User: The target, an endonuclease from the Parcubacteria group (possibly one domain of it), is: MEEHIVYILISEVKEHWSYVGSTSNMTQRFKDHQSGKTKSTKAFRPLKIIHIEKFVSFEEARQRELYLKTGFGREEKANIVRHSGIV

The starting minibinder is: SKYEKAIEKVVKQAKKDAKEITEEVEDEEFEYTIKLLYKTEVKYFKKYVKKLKDADDEELEKLVEEATNDFKKTLEELLEEFEERKEEEQ

In silico complex, binder last:
């Protein structure tokens, strides 16, 4: 049974920066981020996972990811980072 | 009403920007993602505006500008992520 994960990353070197993504393989996806394979996060390494949400469907995870990427989800994303900023 | 006009401005601009970026990328998954983002933008802008009670025209114009600028930035980020995922899949 596949998992669908929405995750939030922060940078250890760039304040006030965060990244939202979704994946079915968090271990491999995080390795790709840290190894520099993801252009949008490469410059902000080292990265930390500070939040994970699990969904039973791809569409639910994608909708959550997209909401958090919009200006309307920005405040919620910031609150999540503020309250959950530990590995 | 002035609130409906603000909503129409966001809908029109977001639809234009979404169309432009999907025409540059011939991919059904990307197109679906952009359509979903567009629907999300319109839904939450409508909810936000309907909770306003005493916004004047200047405040509404600033909200429209902020919403459309944020949407454009999000479109660009999604394009970058789409291109990265394609490279990872080879």
């Amino acid at each position: 049974m596949e998992e669908h994960i929405v995750y939030i990353l922060i940078s250890e070197v760039k304040e006030h920066w965060s990244y939202v993504g979704s994946t079915s393989n968090m271990t491999q996806r995080f390795k790709d981020h840290q190894s520099g394979k993801t252009k949008s996060t490469k410059a902000f390494r080292p990265l930390k996972i500070i939040h994970i949400e699990k969904f039973v469907s791809f569409e639910e995870a994608r909708q959550r990811e997209l909401y958090l990427k919009t200006g309307f989800g920005r405040e919620e994303k910031a609150n999540i980072v503020r309250h959950s900023g530990i590995v | 009403s002035k609130y409906e006009k603000a909503i129409e401005k966001v809908v029109k601009q977001a639809k234009k920007d979404a169309k432009e970026i999907t025409e540059e990328v011939e991919d059904e998954e990307f197109e679906y993602t952009i359509k979903l983002l567009y629907k999300t933008e319109v839904k939450y802008f409508k909810k936000y505006v309907k909770k306003l009670k005493d916004a004047d025209d200047e405040e509404l114009e600033k909200l429209v500008e902020e919403a459309t600028n944020d949407f454009k930035k999000t479109l660009e980020e999604l394009l970058e992520e789409f291109e990265e995922r394609k490279e990872e899949e080879q």

Where do they meet?

Advisor: The binder's second and third helices cover a mostly helical target site, with L66, Y67 and F72 flanked by charged residues such as E59, R62 and K69. Nothing is measured in a lab: structures and effects alike are computed. Each design is compared with the template, the best so far.

User: What do the binder changes F45Y and E87F do?

Advisor: F45 rests on target F72, and E87 forms a salt bridge with target K39. The pair is predicted to impair binding. No reliable pose emerges; the added hydroxyl or lost charge could be responsible.

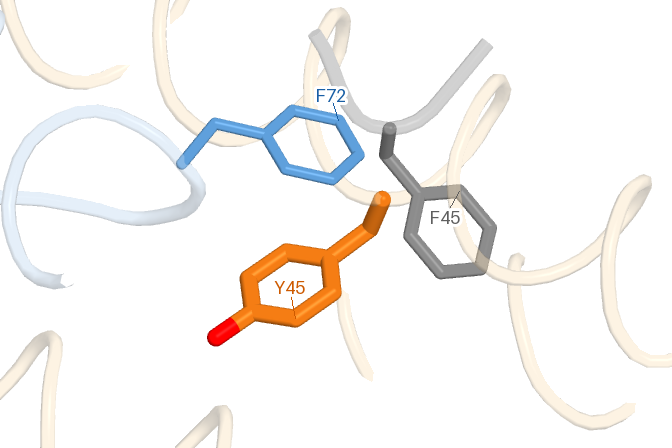
F45Y beside target F72, with the old side chain gray, the new one orange and target residues blue. In every panel, a dashed line is a polar contact in that particular model; some don't hold up in repeat predictions, and the text doesn't count them.

User: And D57E?

Advisor: D57 has no lasting target contact. Predicted binding is essentially unchanged, and the longer acid also stays off the interface.

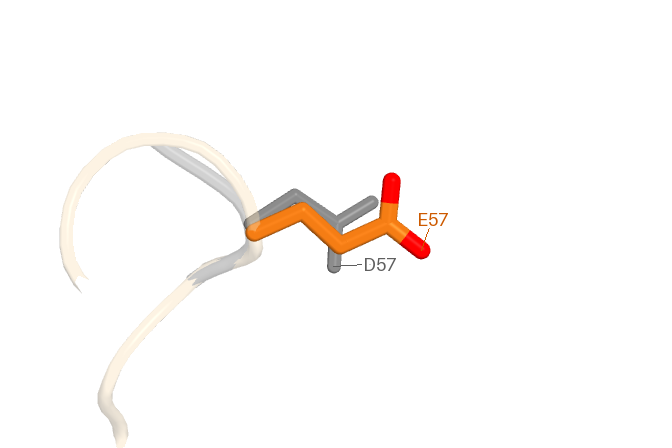
D57E, with the old binder overlaid on the new pose.

User: What about T40V with Y44Q?

Advisor: Both touch target Y67, and Y44 also meets target F72. The calculation favors this design, which becomes the template. Q44 keeps both contacts, and V40 adds target Q63. Swapping threonine's hydroxyl for a methyl may suit the aromatic neighbor, though neither change is isolated.

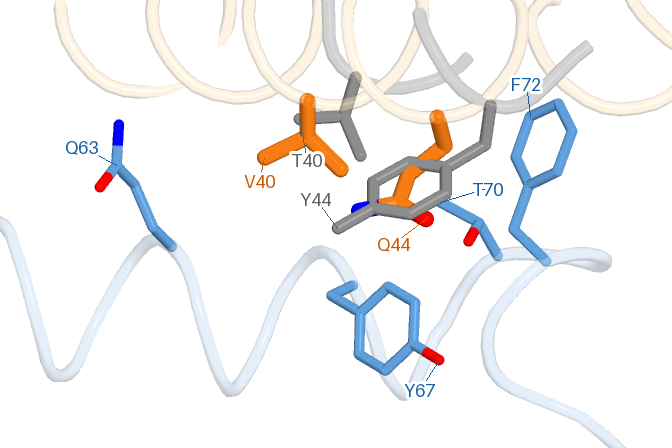
T40V and Y44Q with target Q63, Y67, T70 and F72.

User: E8K and E80K?

Advisor: Neither glutamate steadily touches the target. The pair is predicted to improve binding and is carried forward. The lysines make no steady contact either, and although binder E41 gains target T70, the contacts offer no clear explanation.

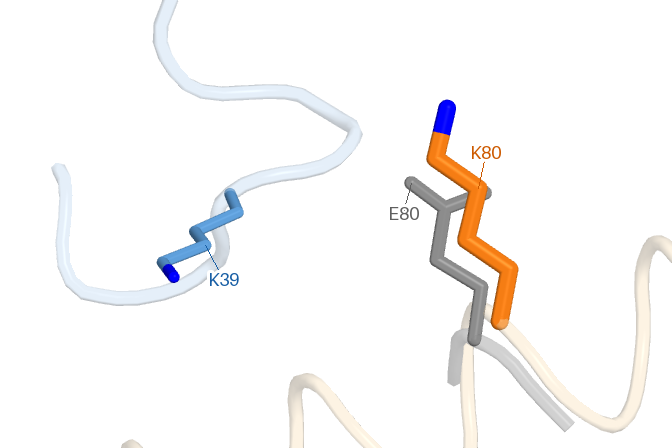
E80K with target K39.

User: How do E41K, F45K and T74V fare?

Advisor: E41 lies against target T70 and F72, F45 grazes F72, and T74 grazes target K69 and T70. The calculation strongly disfavors the trio. The pose becomes uncertain, perhaps because two positive charges suit the aromatic patch poorly.

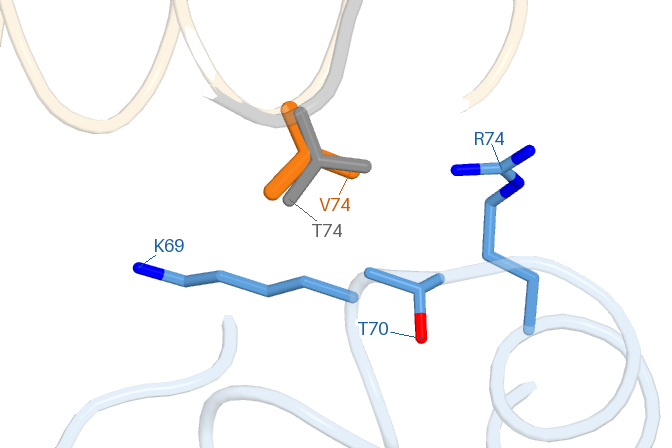
T74V with target K69, T70 and R74.

User: L36Y, K39I and R85Y?

Advisor: L36 contacts target E59, R62 and Q63, binder K39 pairs with target E59, and R85 sits near the like-charged target R62. The design is predicted to impair binding. Y36 keeps leucine's partners and Y85 has none, but I39 only brushes target Q63, and binder Y32 loses target F58 and E59. Those losses may outweigh the relieved repulsion.

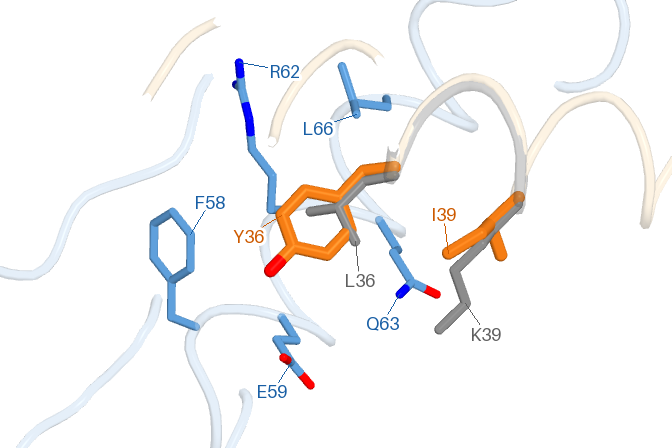
L36Y and K39I with target F58, E59, R62, Q63 and L66.

User: What happens with L78I and E81K?

Advisor: L78 sits against target L66, while E81 forms a salt bridge with target K69, near target E65. This is strongly disfavored by the calculation, leaving no dependable pose. Lysine facing K69 could repel it, and isoleucine's branching may fit poorly.

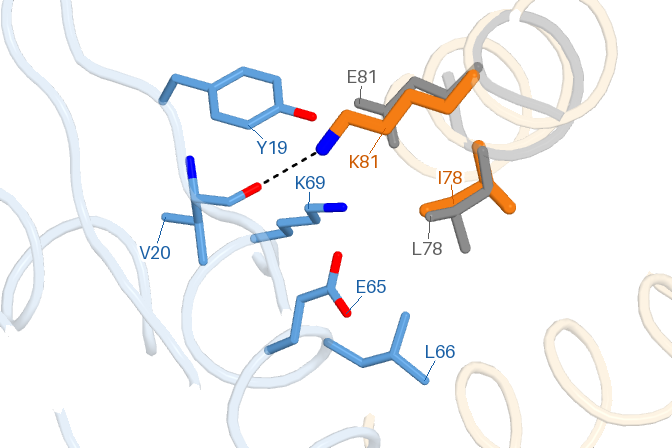
L78I and E81K with target Y19, E65, L66 and K69.

User: And L78M, E81K and E88R?

Advisor: Besides those contacts of L78 and E81, E88 touches target K37 and hydrogen-bonds to the target K39 backbone. These changes are predicted to impair binding severely, again without a reliable pose. The shared E81K is a suspect, though position 78 changes both times.

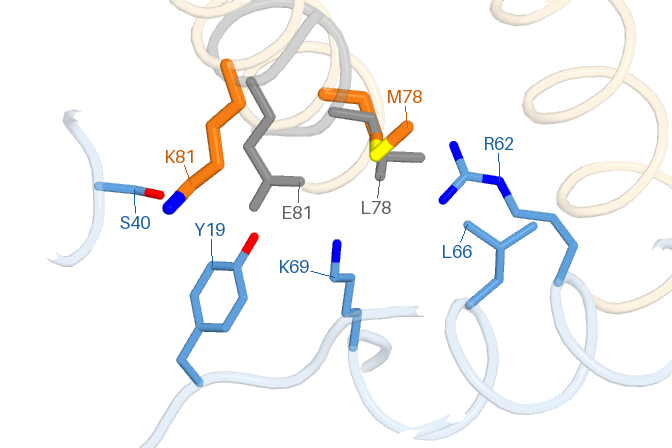
L78M and E81K overlaid on the template's pose, with target Y19, R62, L66 and K69.

User: V40I alone?

Advisor: V40 nestles among target Q63, L66 and Y67. The calculation disfavors the change. Isoleucine keeps all three partners, but binder Y32, L36 and E41 each lose one while other contacts form. The extra carbon may nudge the helix out of place.

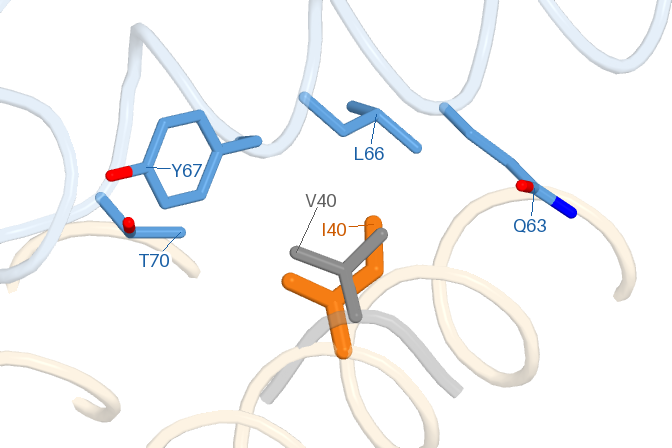
V40I with target Q63, L66, Y67 and T70.

User: E41A with E81Q?

Advisor: E41 touches target T70 and F72, and E81 pairs with target K69. Together the changes are predicted to impair binding greatly. A41 hardly reaches F72, and Q81 offers K69 only a hydrogen bond. Both reach and charge may matter.

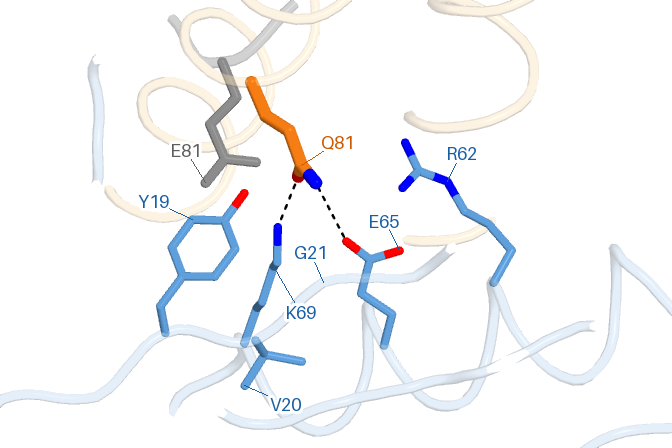
E81Q with target Y19, R62, E65 and K69.

User: K39Q with E81A?

Advisor: Binder K39 and E81 form salt bridges with target E59 and K69, respectively. The calculation strongly disfavors this pair, and no trustworthy pose remains. Removing two charge pairs probably loosens both helices.

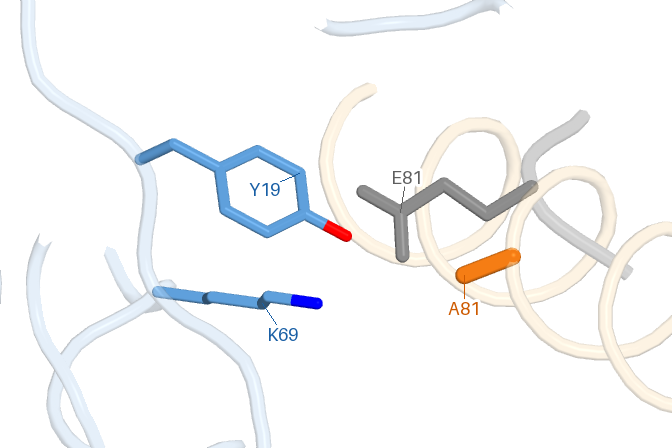
E81A with target Y19 and K69.

User: What of Y32R and E88N?

Advisor: Y32 leans on target F58 and hydrogen-bonds to target E59; E88 meets target K37 and the K39 backbone. The design is predicted to impair binding. R32 finds no steady partner, while N88 bonds to the target K37 backbone. The lost aromatic packing is a plausible cause.

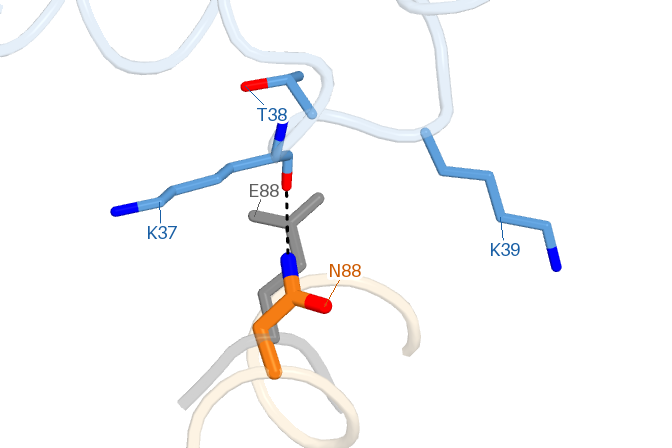
E88N with target K37, T38 and K39.

User: And E41M?

Advisor: E41 lies on target T70 and F72. The change is favored by the calculation and joins the template. Methionine only skims F72, so added packing does not explain it. A long, uncharged side chain may suit this edge better than a charged or tiny one.

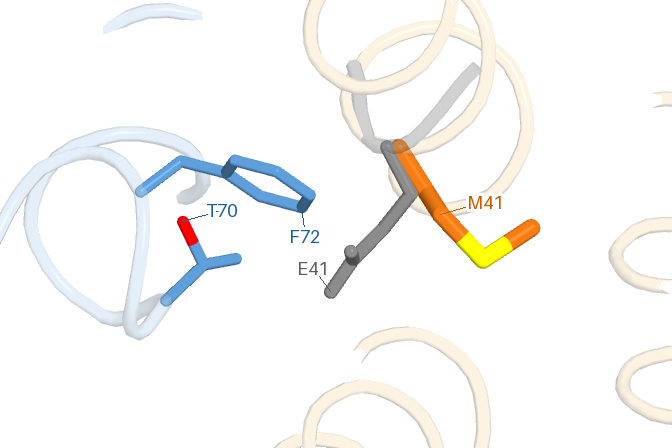
E41M with target T70 and F72.

User: L52M and L75Q?

Advisor: Neither leucine has a steady target partner. The calculation disfavors the pair. The replacements also lack partners, but binder K39 loses its salt bridge to target E59, among other shifts, suggesting an indirect effect.

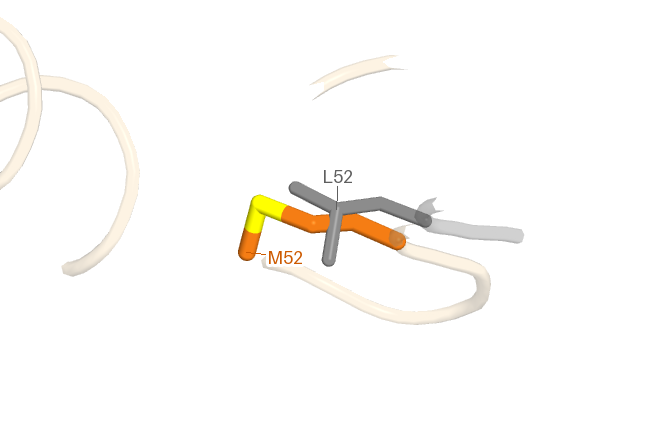
L52M on the binder.

User: Q44Y with T68I?

Advisor: Q44 contacts target Y67 and F72, while T68 is off the interface. Predicted binding stays about level, so the template stands. Y44 keeps both partners and I68 gains none. Position 44 seems to accept either residue, hinting that T40V drives the earlier gain.

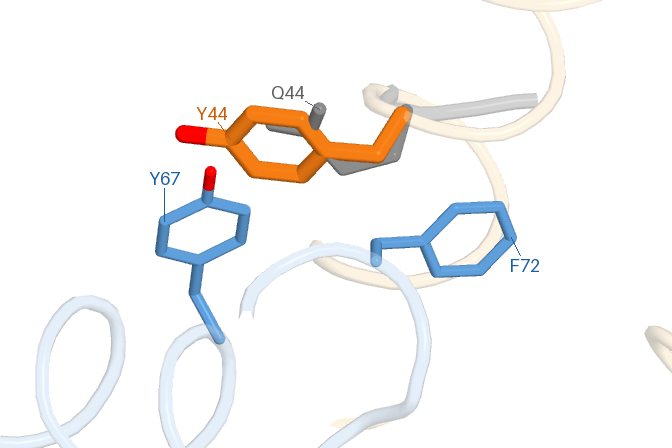
Q44Y with target Y67 and F72.

User: L37I and D70Q?

Advisor: L37 touches target L66, and D70 meets target T70 and hydrogen-bonds to the target G71 backbone. The pair is predicted to impair binding sharply, with no convincing pose. Either contact may depend on the original side chain's shape.

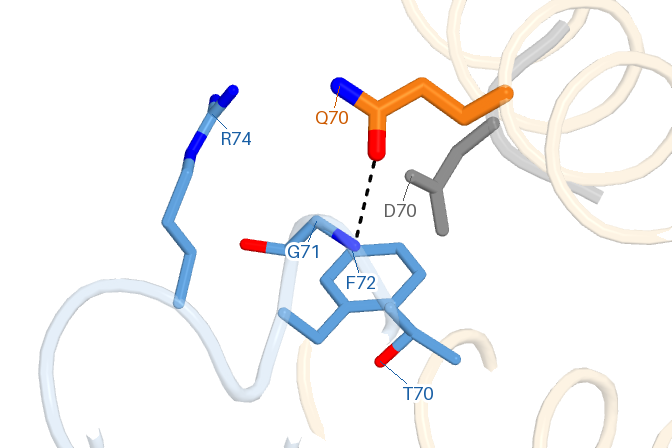
D70Q with target T70, G71, F72 and R74.

User: How about Y48F, E61D and E77L?

Advisor: None of the three steadily contacts the target in the template. The calculation favors the design, making it the new template. F48 and D61 stay clear, but L77 packs against target K69, and binder E88 gains a salt bridge to target R29. Leucine may help by covering lysine's hydrocarbon stem, though its share is not isolated.

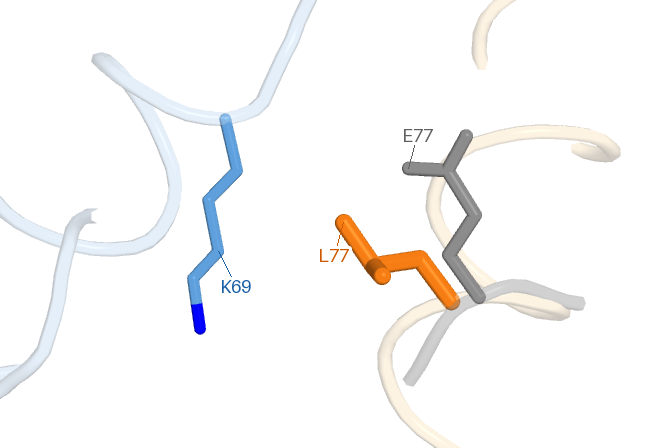
E77L with target K69.

User: Q44N and D70V?

Advisor: Q44 touches target Y67 and F72; D70 touches target T70 and bonds to the G71 backbone. This is heavily disfavored by the calculation. N44 keeps its partners and V70 contacts target T70, G71 and F72, but valine's side chain cannot hydrogen-bond. Together with the D70Q design, this suggests a need for aspartate's short polar reach.

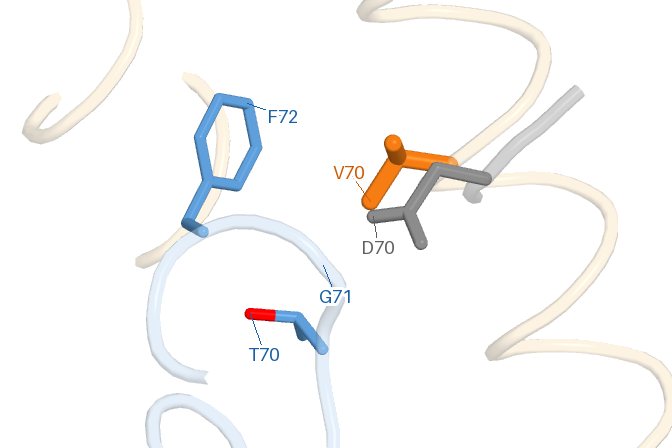
D70V with target T70, G71 and F72.

User: And L75Q by itself?

Advisor: L75 makes no steady target contact. The calculation finds little difference, and the template stays. Q75 has no partner either. This points to L52M, or the combination, for the earlier loss, although the templates differ.

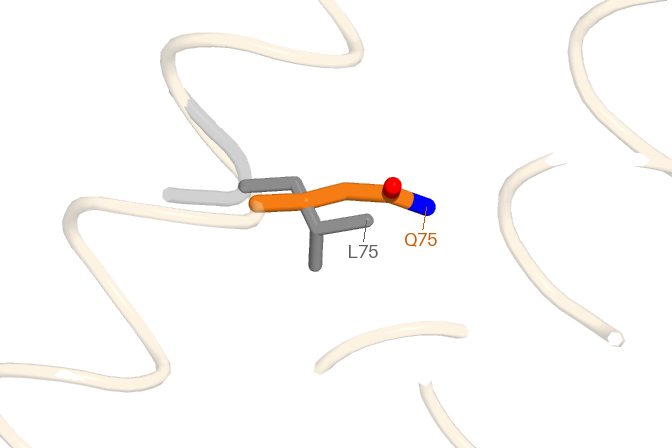
L75Q on the binder.

User: Which design is best overall?

Advisor: The one carrying E8K, T40V, E41M, Y44Q, Y48F, E61D, E77L and E80K is strongly favored over the start and has a confidently predicted interface: SKYEKAIKKVVKQAKKDAKEITEEVEDEEFEYTIKLLYKVMVKQFKKFVKKLKDADDEELDKLVEEATNDFKKTLELLLKEFEERKEEEQ

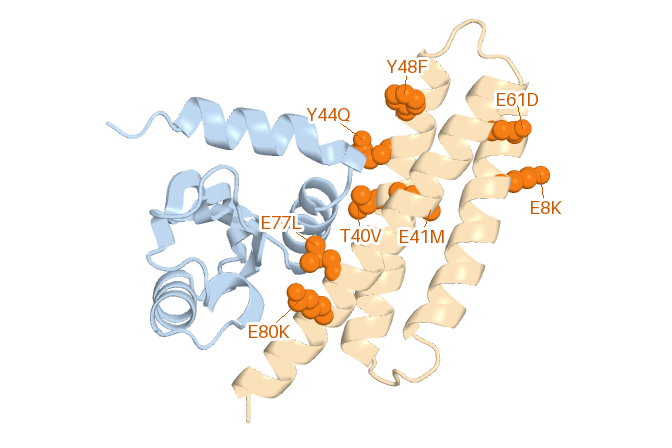
The final complex, target pale blue and binder pale orange, with changed side chains as orange spheres.

User: What does this target want from a binder?

Advisor: The predictions favor a nonpolar core: binder L37 and L78 on target L66, a compact V40 against target Y67, and F45 on target F72. Nearby, binder position 41 prefers methionine to glutamate, and 44 accepts glutamine or tyrosine.

Around that core, they favor binder E81 and L77 at target K69, binder K39 and Y32 at target E59 and F58, and binder D70 at the target G71 backbone. Binder E84 and E88 add polar contacts around target residues 37 to 40.

They argue against extra bulk at binder position 40, lysines facing target F72, and replacing binder D70 or E81. Every design lacking E81 is strongly disfavored, but each carries other changes too, so that lesson, like most here, is an inference.